Mutating a nanobody against a bacterial transposase

A tryptophan on one strand of the target, a bacterial transposase, joins a helical phenylalanine and isoleucine to form a hydrophobic patch. Acidic loops lie nearby.

The target sequence is: MALIVYNRENSRPQEVTYKGKRTINLDSRGTVYLSKTMSIELGILGGGRVNFAHDDETGDWYICRADNSEGFIVWKDKRCARFSAGFIVQRLMRQAKVERKSVQFMMARMPVEIGGVAYYKILLSNPILR

The starting nanobody is: EVQLLESGGGEVQPGGSLRLSCAASGFTISTYRLSWYRQAPGKQREWVSTIKKRGSTEYAESVKGRFTISRDNAKNTLYLQMSSLRAEDTAVYYCAASKAIIVFPSGRVRPYVVYWGQGTLVTVKP

Every structure and binding effect described here comes from computation, not measurement. Residues are numbered sequentially along each chain, without an antibody scheme. Each design mutates the working design, meaning the best so far.

Is V103I good or bad for predicted binding? V103, in the binder's CDR3 loop, pairs its backbone with target F52 and rests against the patch of W61, F87 and I88. The prediction is neither, so valine stays. Isoleucine makes the same contacts, and its extra carbon seems to add little.

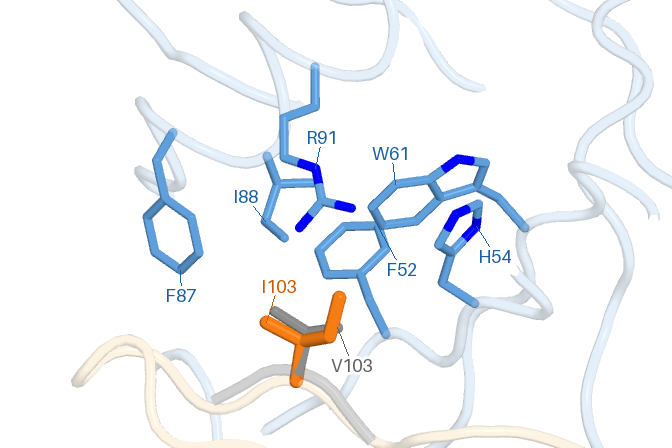
V103I is shown with the old side chain in gray, the new one in orange, and target residues including F52, W61, F87 and I88 in blue. The close-ups each come from a single predicted structure, whose polar contacts are dashed; the description keeps to bonds found in a majority of the models.

Is F104N predicted to be a gain-of-affinity mutation? F104 in CDR3 lies against target E70. No, predicted affinity falls, and phenylalanine is kept. The modelled complex is too uncertain to read new contacts from, though the shorter side chain may lose useful packing.

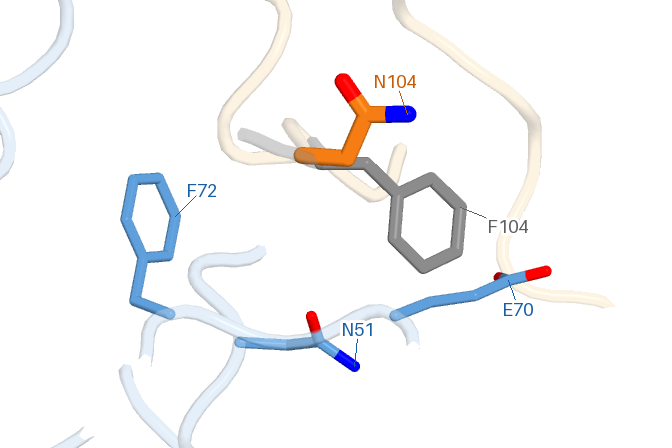
F104N is shown with target N51, E70 and F72.

With T31N, would the binder be expected to hold the target more firmly? T31 in CDR1 has no consistent contact with the target. No, the predicted hold is about as firm as before, and threonine remains. Asparagine finds no lasting partner either, which probably explains the indifference.

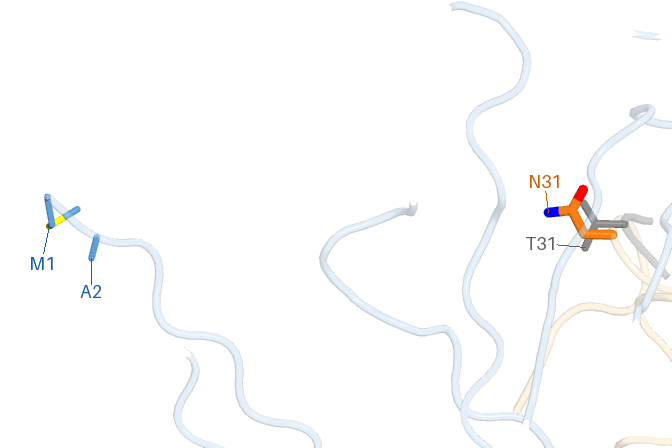
T31N is shown with target M1 and A2.

Does Y112S leave computed binding increased, decreased or unchanged? Y112 in CDR3 lies against target I114, G115 and Y119, and hydrogen-bonds to the backbone of I114 and G115. Predicted binding is increased, and this becomes the working design. Serine only grazes I114 and Y119, while binder F104 gains contact with target N51. Removing the bulky ring may let the loop settle better.

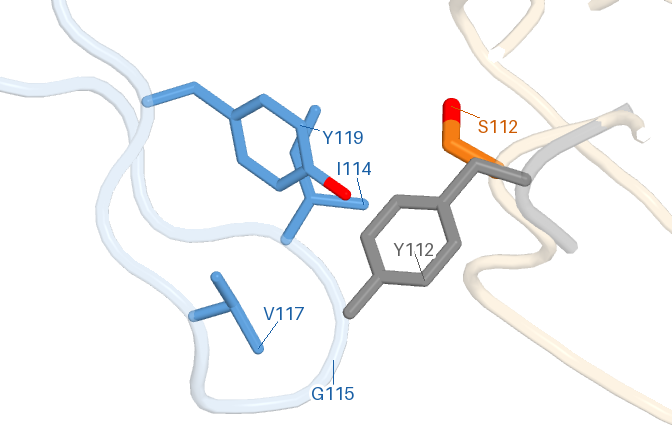
Y112S is shown with target I114, G115, V117 and Y119.

Is the R33H variant predicted to bind less well than the working design? R33 in CDR1 forms a salt bridge with target D56. Yes, it is predicted to bind far less well, so arginine stays. No reliable placement emerges for this variant. Histidine is shorter and mostly uncharged, so it probably cannot replace the salt bridge.

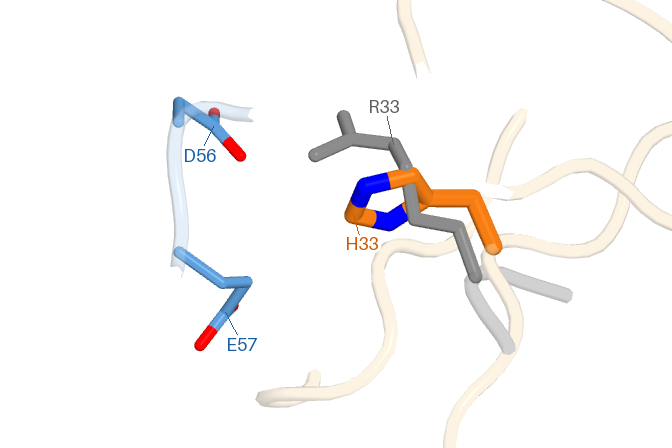
R33H is shown with target D56 and E57.

Is I101L good or bad for modelled binding? I101 in CDR3 shares a backbone hydrogen bond with target H54. It is good, by prediction, and leucine is carried forward. The same bond persists, so the contacts do not explain the gain. Moving the side chain's branch away from the backbone may ease the fit.

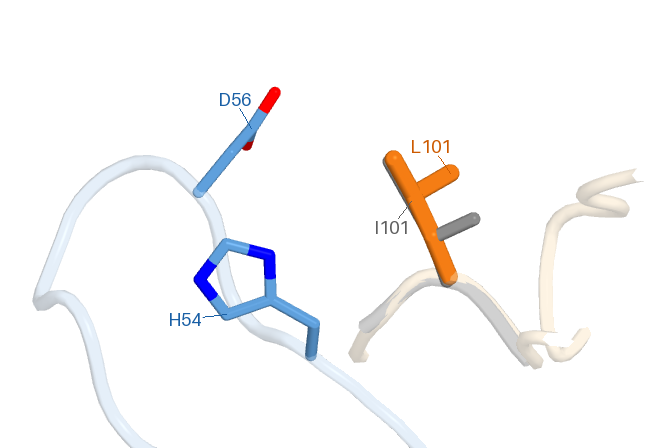
I101L is shown with target H54 and D56.

Does S112N bring a gain in predicted affinity? S112 in CDR3 only brushes target I114 and Y119. Yes, computed affinity improves, and asparagine joins the working design. It touches those residues just as lightly, but binder I102 now reaches target Y119. A modest polar side chain may support the neighboring part of the loop without tyrosine's bulk.

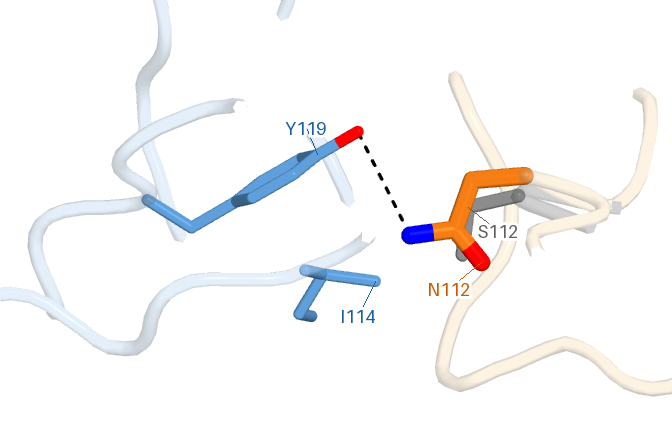
S112N is shown with target I114 and Y119.

Would L101F be expected to give the binder a firmer hold? L101 in CDR3 pairs its backbone with target H54. No, the modelled hold is less firm, and leucine stays. Phenylalanine keeps the backbone bond. Elsewhere, binder R33 gains a salt bridge with target E57 and binder A100 meets target D55, while binder K99 leaves target I114. The ring may shift the loop unfavorably despite the added contacts.

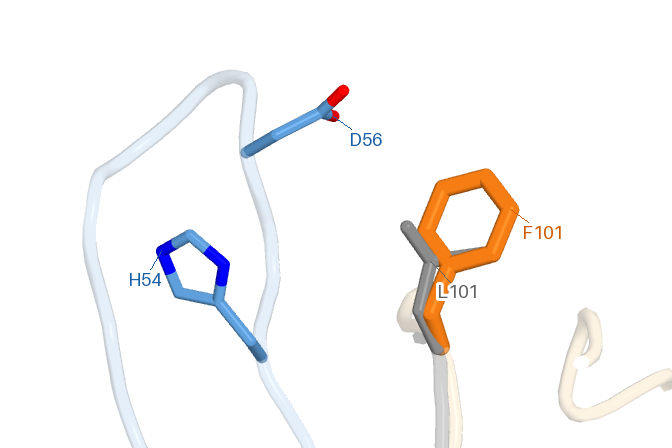
L101F is shown with target H54 and D56.

Do K52N, K53A and I102Y together raise computed binding, lower it or leave it unchanged? In CDR2, K52 and K53 form salt bridges with target D56 and D55 respectively, and both touch E57. I102 in CDR3 contacts target N51 and Y119. Predicted binding drops sharply, and none of the mutations is kept. Both salt bridges vanish, and binder P105 loses contact with target E70. The new tyrosine touches target N51 and A53 and hydrogen-bonds to Y119. Lost positive charge is a plausible cause, but this design cannot separate the mutations.

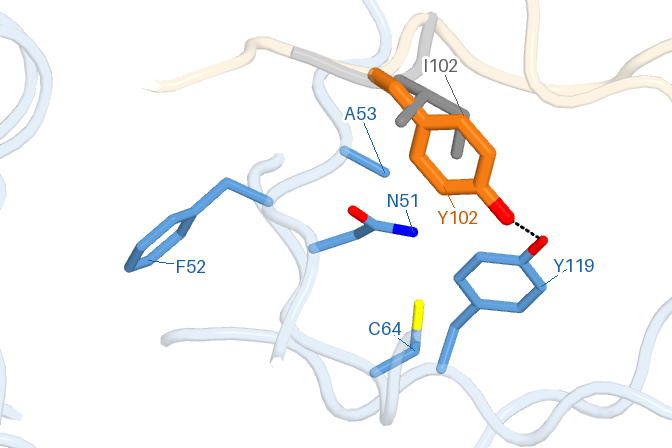
I102Y is shown with target N51, A53 and Y119.

Is a variant with L101F, V103L and R108L, all in CDR3, predicted to bind less well than the working design? L101 and V103 pair with the target backbone, V103 also sits on the hydrophobic patch, and R108 forms a salt bridge with target E70. Yes, it is expected to bind far less well, and it is set aside. The backbone bonds survive and L103 adds contacts with target A53 and H54, but L108 has no stable partner, and binder R54 loses some contact with target E57. L101F is unfavorable alone, so it may contribute, while the share of the others is unclear.

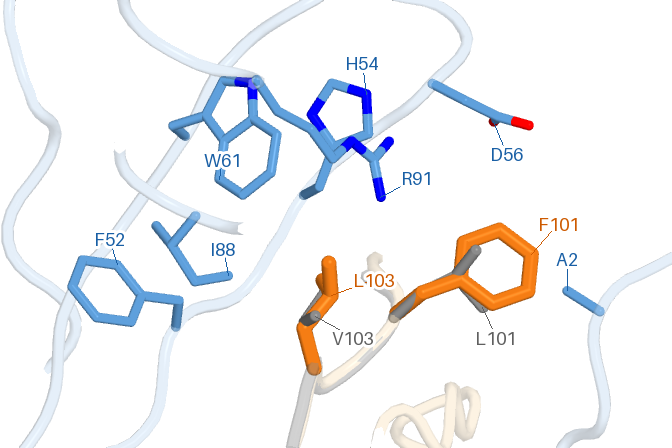
V103L and L101F are shown with target F52, H54, D56, W61 and I88.

Is K53V good or bad for computed binding? K53 in CDR2 forms a salt bridge with target D55, lies against E57 and hydrogen-bonds to it through its own backbone. The predicted effect is very bad, so lysine stays. Valine retains only the backbone bond, and a new contact between binder L101 and target D56 does not compensate. This acidic stretch appears to need lysine's charge and reach, which may also help explain the result for the design containing K53A.

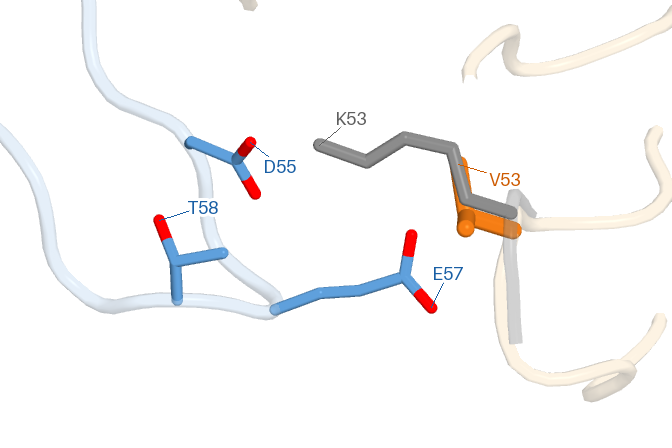
K53V is shown with target D55, E57 and T58.

Do A100W, F104K and P105M together bring a gain in modelled affinity? Within CDR3, A100 skims target A53, H54 and D55, F104 rests on target E70, and P105 lies against target E70, G71 and F72. Yes, predicted affinity improves, and all three enter the working design.

The tryptophan spreads across target A53, H54, D55, Y62, V112, I114 and Y119. Binder K104 forms a salt bridge with target E70 as binder R108 loses its own. M105 stays against target G71 and F72 and adds a backbone hydrogen bond with E70, possibly using the amide hydrogen that proline lacks. Binder L101 also meets target D56. Each change could help, but none can be credited alone.

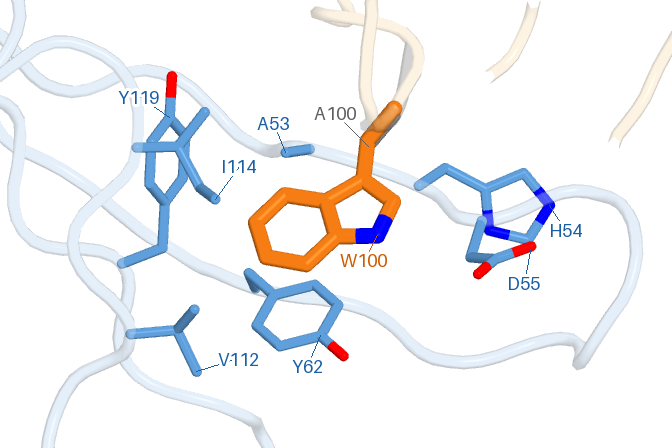
A100W is shown with target A53, H54, D55, Y62, V112, I114 and Y119.

With R110L, would the binder be expected to hold on more firmly? In the working design, R110 in CDR3 lies against target E70 and forms a salt bridge with it. No, the computed hold is about the same, and arginine remains. Leucine makes no lasting contact, but binder R108 regains its bridge to E70 and binder I102 touches target A53, which may offset the loss.

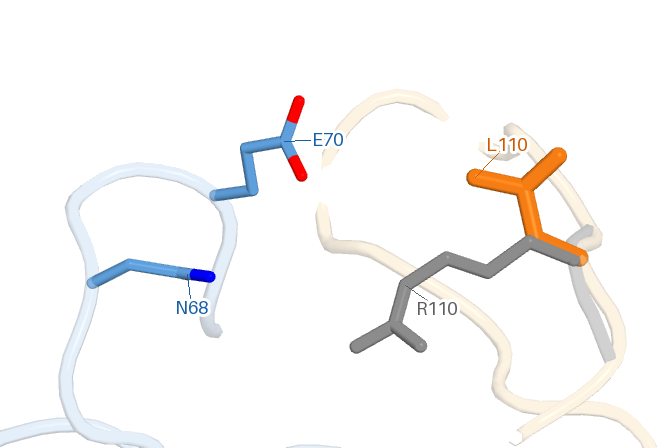
R110L is shown with target N68 and E70.

Is modelled binding increased, decreased or unchanged by W100H? W100 in CDR3 covers the target strand surface from A53, H54 and D55 across to Y62, V112, I114 and Y119. Predicted binding is greatly decreased, so tryptophan stays. Histidine reaches only A53, Y62 and Y119, suggesting that its smaller, more polar ring covers too little of this largely hydrophobic surface.

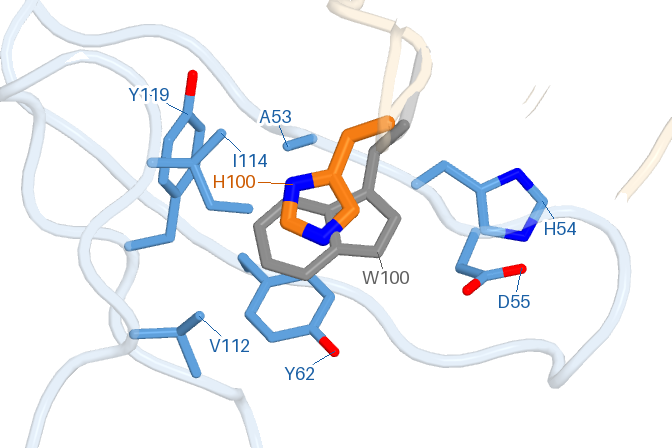
W100H is shown with target A53, H54, D55, Y62, V112, I114 and Y119.

Is the R110Q variant expected to bind less well than the working design? The mutation removes the CDR3 arginine paired with target E70. No, it is predicted to bind about as well, and the working design stands. Glutamine has no steady partner, and binder I102 again touches target A53. No replacement salt bridge appears this time, so the one from R110 seems dispensable, perhaps because binder K104 already engages E70.

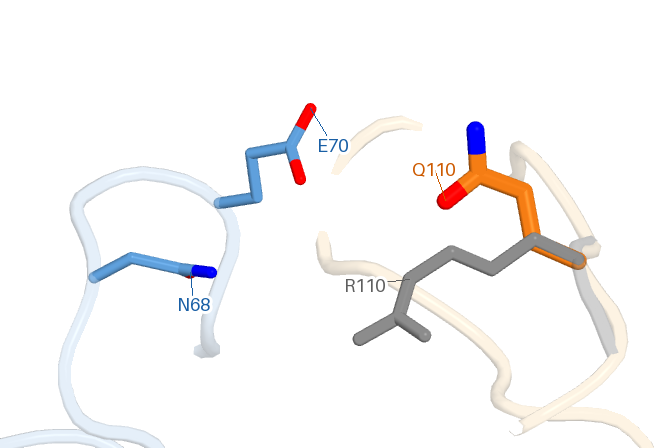
R110Q is shown with target N68 and E70.

The best design overall carries A100W, I101L, F104K, P105M and Y112N relative to the start. It is predicted to bind far better than the starting nanobody, and its interface is modelled with confidence.

Its sequence is: EVQLLESGGGEVQPGGSLRLSCAASGFTISTYRLSWYRQAPGKQREWVSTIKKRGSTEYAESVKGRFTISRDNAKNTLYLQMSSLRAEDTAVYYCAASKWLIVKMSGRVRPNVVYWGQGTLVTVKP

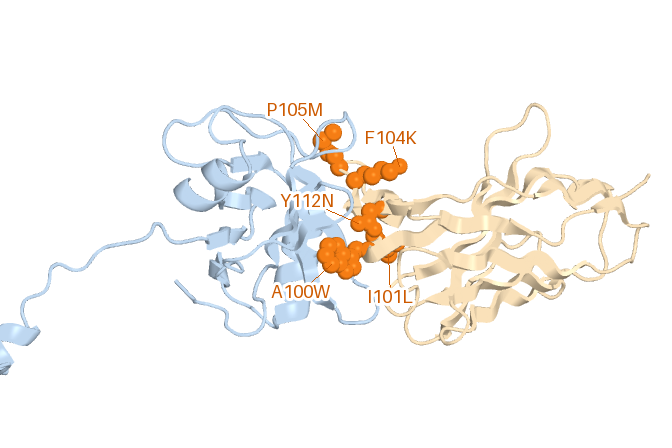
The whole final complex is shown with the target in pale blue, the binder in pale orange, and the side chains that differ from the start as orange spheres.

What does this target want from a binder? The predictions favor long, positively charged side chains facing target D55, D56 and E57, supplied here by binder R33, K52 and K53. The evidence is direct for R33 and K53, whereas K52 is changed only in combination. They also favor a CDR3 that pairs its backbone with target F52 and H54. In that loop, the preferred residues are a broad tryptophan at binder position 100, leucine at 101, and valine or isoleucine at 103 against the hydrophobic patch.

Near target E70, binder K104 and M105 are favored as a set with W100, while position 110 tolerates neutral residues. At binder position 112, asparagine is preferred to serine, and serine to tyrosine. The predictions argue against shortening and neutralizing R33 or K53, shrinking the ring at 100 to histidine, and placing phenylalanine at 101 or asparagine at 104.